Changes to a minibinder against phosphatidate cytidylyltransferase

This site on phosphatidate cytidylyltransferase from Rhodospirillales posed a mixed chemical problem: helices rich in exposed aliphatic and aromatic side chains lay beside arginines and lysines. A binder had to cover the greasy surface while accommodating charges that are costly to bury. The starting design was a three-helix minibinder of 64 residues. All structures and outcomes here were predicted by computation, and none was tested by experiment.

Target sequence: MSSGELEALLQAEVQRPVAPSVAQSIAAIAEAARQRHGAVAATLFYGSCLGRETLEGRIADLYLLVDSYAGAHRSRLSALANRALPPNVYYLETRDAEGAIVRAKYAVCSLADFAAGAGGRWFHPYLWARFAQPCRLVYSRDREVGAQVTAVLARSVLHTVKEGAALMQSGFTAEDLWTAVFRETYRTELRAEGPDRVKDLYDANRQYFEAAAKAALAALSIPADAGEQGASGQPARYRRPAQGGPPRSKWRLRRAQGKLLSVLRLTKAAFTFAGGPDYLAWKIERHSGVAVALTPWQRRHPLLAAPLLFWQLYRRGAFR

Starting binder: FKKKMEKVFKSYPKNLKKALKNGSKEDMIAALVKFYFDMGLLIEDNDDDDDELANIFEDIFFPF

Predicted starting complex, target first:
Amino acid sequence: MSSGELEALLQAEVQRPVAPSVAQSIAAIAEAARQRHGAVAATLFYGSCLGRETLEGRIADLYLLVDSYAGAHRSRLSALANRALPPNVYYLETRDAEGAIVRAKYAVCSLADFAAGAGGRWFHPYLWARFAQPCRLVYSRDREVGAQVTAVLARSVLHTVKEGAALMQSGFTAEDLWTAVFRETYRTELRAEGPDRVKDLYDANRQYFEAAAKAALAALSIPADAGEQGASGQPARYRRPAQGGPPRSKWRLRRAQGKLLSVLRLTKAAFTFAGGPDYLAWKIERHSGVAVALTPWQRRHPLLAAPLLFWQLYRRGAFR
Amino acid sequence: FKKKMEKVFKSYPKNLKKALKNGSKEDMIAALVKFYFDMGLLIEDNDDDDDELANIFEDIFFPF
């Protein structure tokens, strides 16, 4: 079996339909996001909204893949910040054809940085772990860009499965592999970690992850055990590669790097997160039930203001 | 989690006020970075995935 099977799987996944309401909403906000930036070659839709029947009350997750940062931004400073530490992240609201409010958080990344980072050439897993997860190609400038993006997604899966296989003992399942590697990649970020969050990701996308692991492990020459393959109701089990033990020092270094990069991204976001005030106000209202009217200072400095505002509302019992 | 979170939130206004008094953009950034780093470590160390307050905080403050 070859990497061509994996590319065919990803080609099918990026084109797999979403619910009609979601498709309509995504088309509207992806177009609005493209109009804010030049040089957009492709747009990916990812995250928890992929499986939803509607985007109502939710924020969609998008990636805008651009030819160059200079072409994508009106400001040279925004282009420099984007180049220095991809991606830049923005928040946008629009109305769809039905008049419903659609919300998205979108990232801007060049095709070159996407190919390098998601393709597995970066040491830190920020992009390659992200794009080992399901996504949809909702815009492509032409067929060749679409094929290029899909090829990178296939490399993301292959690289992530390779990293995950190095963590395994013989007799591992696809679930064992994906759970272990995603726990390690989550530890490289400043976020809550836990088996339930990784398990929820896997369970929501079980068929995809099992198929992707099968194709990727075959491409890595890690076959399933013959006596267990294809048994009804029993997951395939795989042999651990003969080479190498667990790469504990590598993952410790990745965690240190990831925390540093998270700090740098937050620092950059203090100056670059357009739409941040509206994002903050919506999130607080969702969790507290209290509508938030931001002052002019809070609108200019949303990341500085957010902890103060949360604390003020928390002390008044708003997050009960 | 809740008591540790409250300690971090109490220190942030002091750090930000000091930075604003100095007029230092670098000190304002440092206060923000310290707050988010300290809260990120609390969330990482929290064993209870069902902790509603920790989950609300992560959803609001770690958009990336």

Each step changed binder residues in the reference, meaning the best design so far, and was judged against it. Residues numbered above 64 belong to the target.

1. Leucine in place of Val33 and histidine in place of Asn55 left predicted affinity about the same. Leu33 kept the contact with target Val263 and also reached Thr267, while His55 preserved the hydrogen bond to target Arg197. The starting design remained the reference.

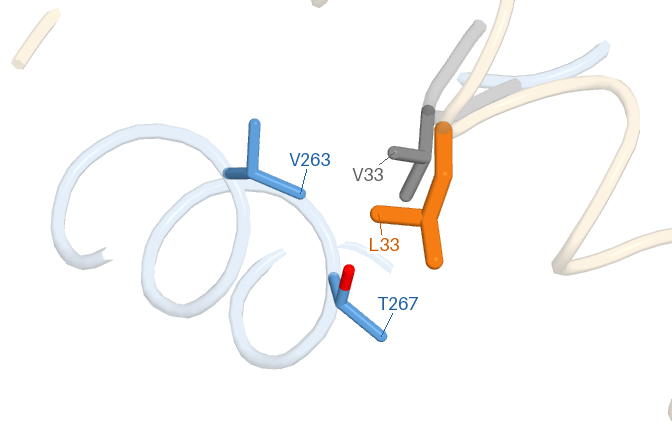
Leucine in place of Val33, with the old side chain gray, the new one orange, and target Val263 and Thr267 blue. The close-ups each come from a single predicted structure, whose polar contacts are dashed; the text follows the consensus of the predictions, so the two can differ.

2. With valine in place of Phe35 and asparagine in place of Phe62, the design was predicted to bind better and became the reference. The rings had rested on target Pro307 and Leu190, respectively, whereas their replacements only grazed the target. Elsewhere, binder Met5, Leu20 and Leu32 gained contacts with target Phe310, Trp297 and Leu266, so shedding bulk may have let the first two helices settle closer.

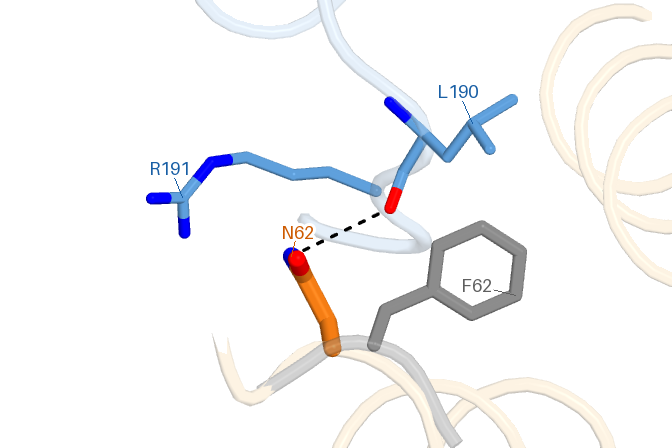
Asparagine in place of Phe62, with target Leu190 and Arg191.

3. Leucine in place of Ile29, phenylalanine in place of Ile56 and isoleucine in place of Pro63 lowered predicted affinity. Position 29 lost target Thr267, and position 56 exchanged Phe319 for Lys283, Ile284 and Phe310. Ile63 added nonpolar contacts but gave up a backbone hydrogen bond to target Lys105. Binder Glu6 also parted from Tyr314, and no single change could be blamed.

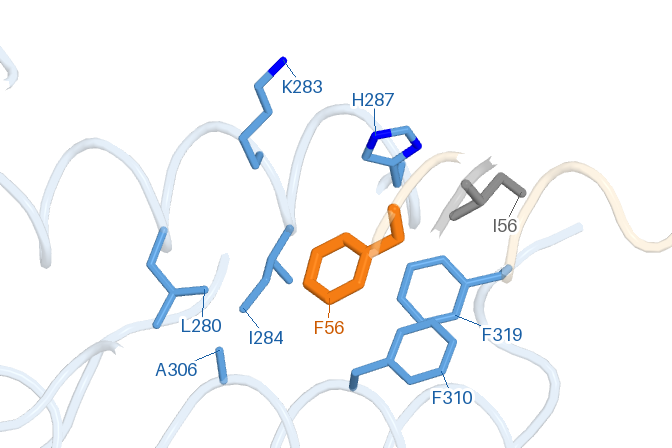
Phenylalanine in place of Ile56, with target residues including Lys283, Ile284, His287 and Phe310.

4. Histidine in place of Tyr36 and tyrosine in place of Phe64 had a positive predicted effect, and both were carried forward. His36, in the second helix, stayed against target Leu266 and added a hydrogen bond to Arg191. The terminal Tyr64 still lay on target Val89 and Ala269 and now hydrogen-bonded to the backbone of Arg265. Either ring may have helped by combining packing with a polar bond.

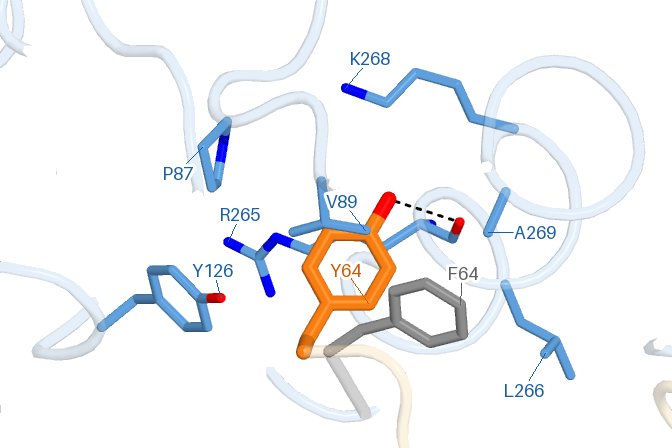
Tyrosine in place of Phe64, with target residues including Pro87, Val89, Arg265 and Ala269.

5. A variant with phenylalanine in place of Ile56 and isoleucine in place of Pro63 was expected to be a weaker binder. Both kept their old partners, with Phe56 adding target Phe310 and Ile63 adding Tyr279 and Leu303. However, target Arg191 lost its hydrogen bonds to binder His36 and the Phe61 backbone, suggesting that the extra bulk disturbed the surrounding fit.

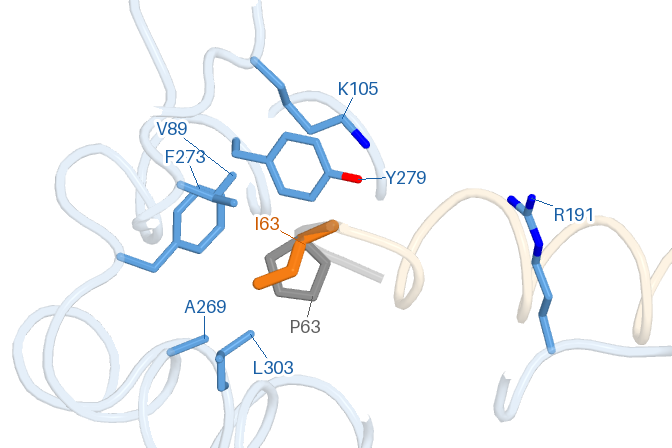
Isoleucine in place of Pro63, with target residues including Arg191, Phe273, Tyr279 and Leu303.

6. Arginine in place of Asp51 and alanine in place of Leu53 made predicted affinity much lower. Position 51, previously without a steady partner, only brushed the target loop from Glu193 to Pro195. Ala53 still touched target Tyr314, but binder Glu6 lost its hold on that ring, and His36 lost its bond to Arg191. The shorter side chain may have supported the packing around Tyr314 less well.

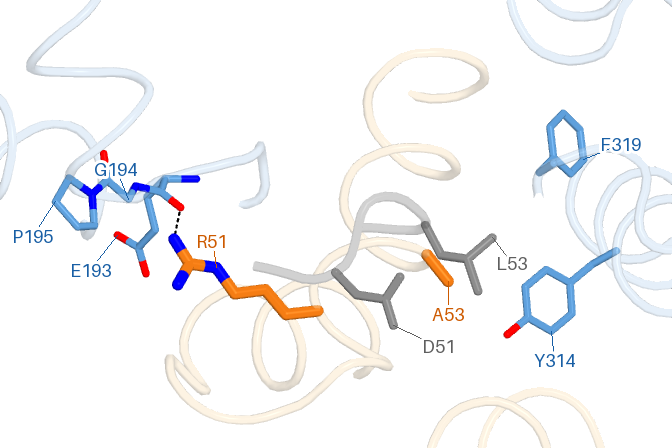
Alanine in place of Leu53 and arginine in place of Asp51, with target Glu193, Gly194, Pro195, Tyr314 and Phe319.

7. With aspartate in place of Glu52, glutamate in place of Asp59 and arginine in place of Ile60, the design was predicted to bind far worse. It could not be placed reliably on the target, so its contacts were unknown. In the reference, Glu52 had no steady partner, Asp59 formed a salt bridge with target Lys283, and Ile60 nestled among Lys283, Ile284, His287 and Phe319. A positive charge in that partly greasy niche, beside a lysine, was a plausible cause.

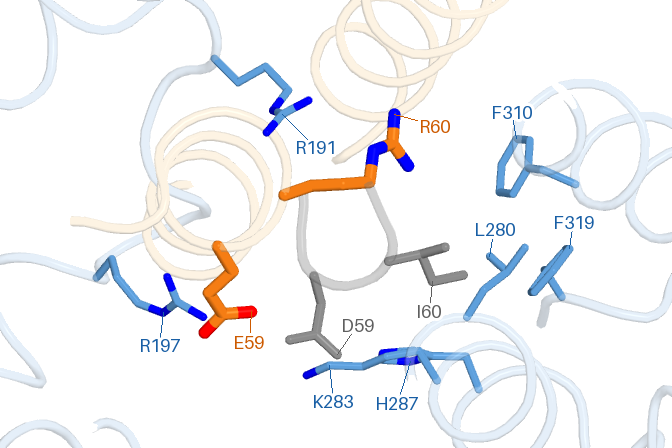
Arginine in place of Ile60 and glutamate in place of Asp59, overlaid on the reference pose, with target residues including Lys283, His287 and Phe319.

8. Tryptophan in place of Val35 and leucine in place of Phe37 had a negative predicted effect. Trp35 met target Pro307 more fully than valine had, and Leu37 kept the contact with Leu190. Meanwhile, the binder's first helix lost interactions with target Phe310 and Tyr314, perhaps because the large ring displaced it.

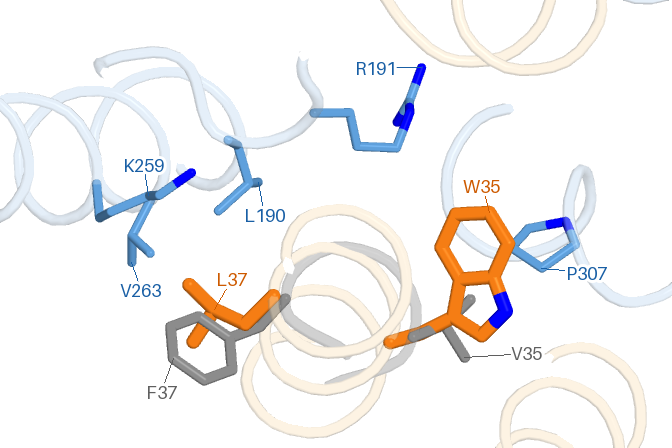
Leucine in place of Phe37 and tryptophan in place of Val35, with target residues including Leu190, Val263 and Pro307.

9. Glycine in place of Val33, asparagine in place of Asp50 and aspartate in place of Asn55 gave lower predicted affinity. Position 55 gained a salt bridge to target Arg197, and position 50 stayed unengaged. Gly33, however, nearly lost contact with target Val263. That loss, along with glycine's tendency to loosen helices, may have outweighed the new charge pair.

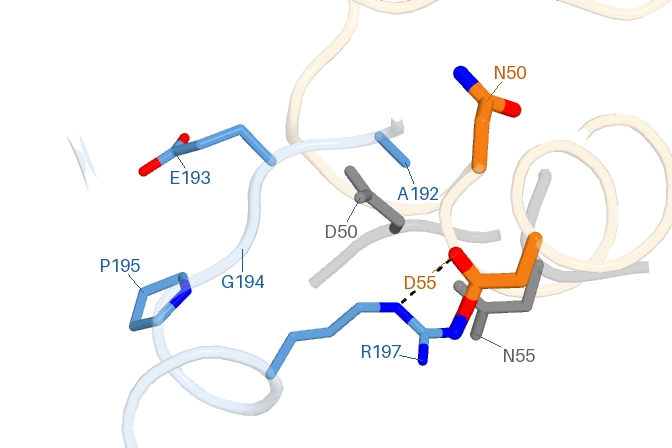
Aspartate in place of Asn55 and asparagine in place of Asp50, with target Ala192 through Pro195 and Arg197.

10. Glutamate in place of Lys2 and glutamine in place of Glu44 were roughly neutral for predicted binding. Glu2 stayed on target Tyr314, adding a hydrogen bond to it and a salt bridge to Arg320. Gln44 traded salt bridges with target Arg255 and Lys259 for a hydrogen bond to the Glu189 backbone, and His36 lost its bond to Arg191. Gains and losses may have cancelled, and the reference stood.

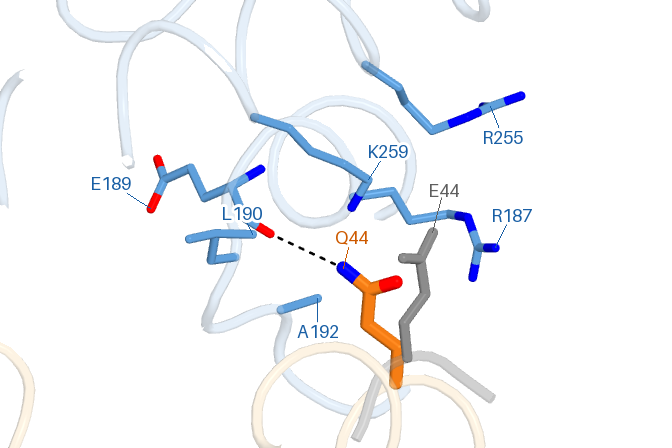
Glutamine in place of Glu44, with target residues including Glu189, Arg255 and Lys259.

11. With isoleucine in place of Leu20, leucine in place of Ile29 and isoleucine in place of Pro63, the design was expected to be a much stronger binder and became the reference. Ile20 stayed on target Trp297, Leu29 reached Thr267 as well as Phe271, and Ile63 extended from Phe273 to Tyr279 and Leu303. Binder Phe57 and Ile60 also gained target Phe310, so broader nonpolar coverage probably contributed. Ile63 had been paired with Phe56 in steps 3 and 5, which cast suspicion on that phenylalanine.

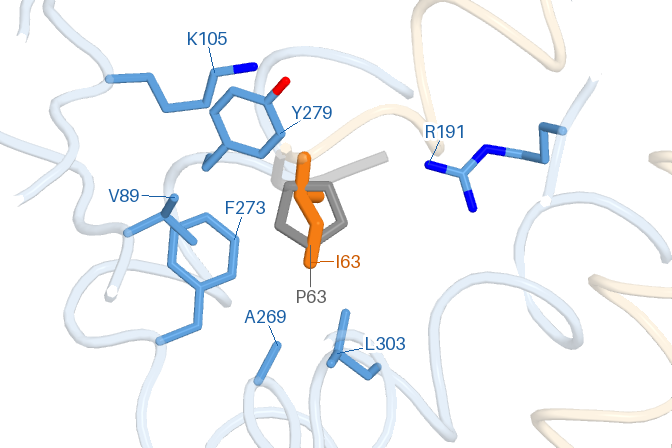
Isoleucine in place of Pro63, with target residues including Phe273, Tyr279 and Leu303.

12. Phenylalanine in place of Ile56 and tyrosine in place of Phe57 had a strongly negative predicted effect. Phe56 added target Ile284 and Phe310 to its neighbours, but Tyr57 lost Arg191 and only skimmed Phe310. Binder Ile60 also lost target Lys283. Crowding along the third helix, or the cost of burying a hydroxyl, could have been responsible.

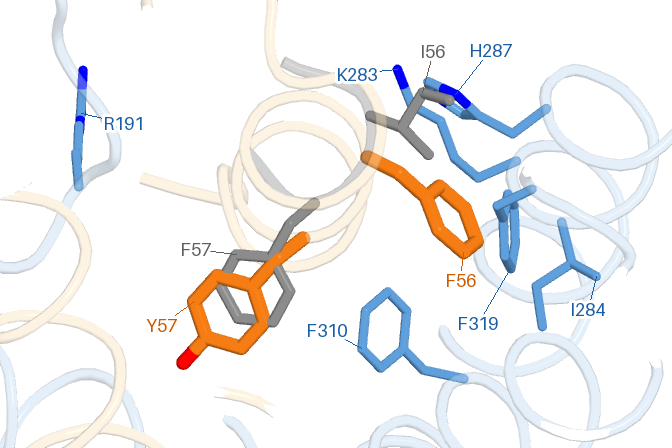
Phenylalanine in place of Ile56 and tyrosine in place of Phe57, with target residues including Arg191, Ile284, His287 and Phe310.

13. Given tryptophan in place of Val35, glycine in place of Glu52 and aspartate in place of Asn55, predicted affinity was far lower. Trp35 lay on target Pro307 as valine had, Asp55 again paired with Arg197, and position 52 still had no steady partner. Binder Met5 and Phe57 both lost target Phe310. The loss at Met5 echoed step 8 and pointed to tryptophan, although glycine may also have destabilized the third helix.

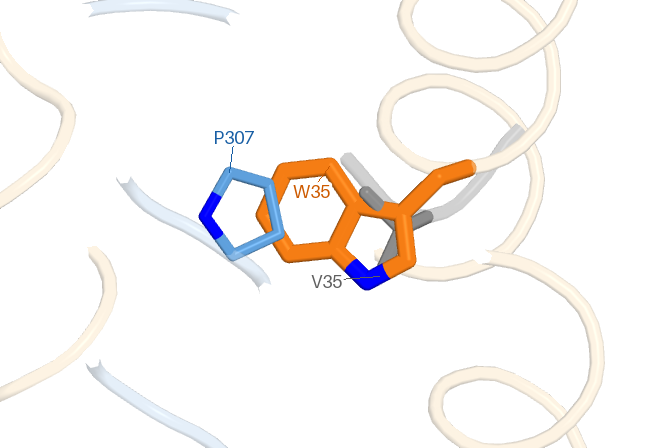
Tryptophan in place of Val35, with target Pro307.

14. A design with glutamine in place of Met28, tyrosine in place of His36 and leucine in place of Ile56 was predicted to bind much worse. Its position on the target was too uncertain for contacts to explain the result. In the reference, Met28 had touched target Leu304, His36 had bonded to Arg191, and Ile56 had rested on His287 and Phe319.

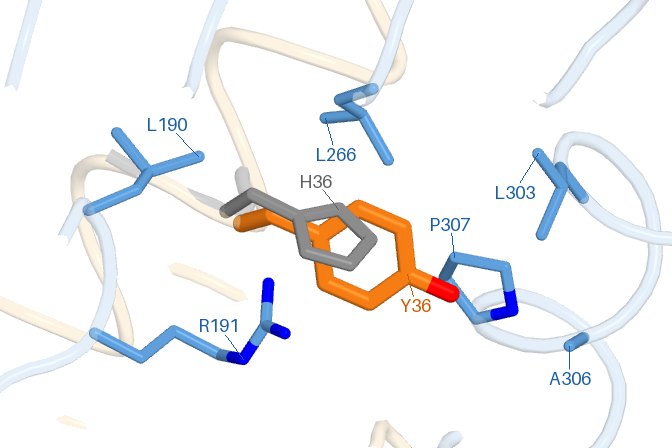
Tyrosine in place of His36, overlaid on the reference pose, with target residues including Arg191, Leu266 and Leu303.

The best design overall came from step 11. It carried Ile20, Leu29, Val35, His36, Asn62, Ile63 and Tyr64, had a confidently modelled interface, and was predicted to bind far better than the start.

Final binder: FKKKMEKVFKSYPKNLKKAIKNGSKEDMLAALVKVHFDMGLLIEDNDDDDDELANIFEDIFNIY

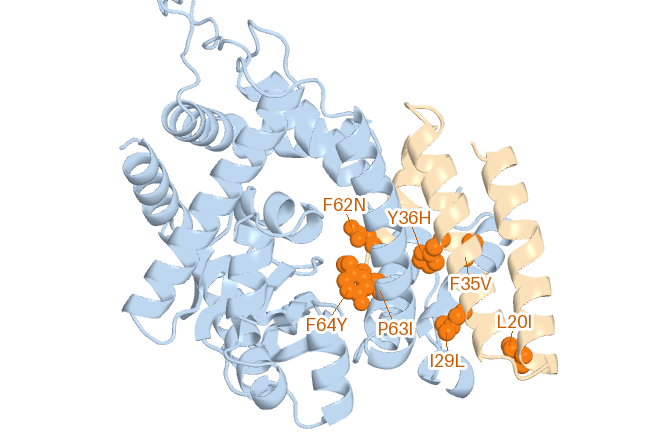
The whole final complex, with the target pale blue, the binder pale orange, and side chains that differ from the start as orange spheres.

The predictions favored broad hydrophobic coverage with carefully sized side chains. Binder Met5, Phe9, Tyr12, Phe57 and Phe61 covered the target stretch from Leu304 to Tyr314, while Leu29, Leu32 and Val33 met the helix from Val263 to Phe271. The preferred binder had isoleucines at 56, 60 and 63, a small side chain at 35, and hydrogen-bonding rings at 36 and 64. Its acids at 44 and 59 paired with target Arg255, Lys259 and Lys283.

The predictions went against designs with tryptophan at 35, phenylalanine at 56, arginine at 60, alanine at 53 or a new glycine within a helix, and added contacts did not ensure higher predicted affinity. Because every step combined changes, these preferences for individual positions remained inferences.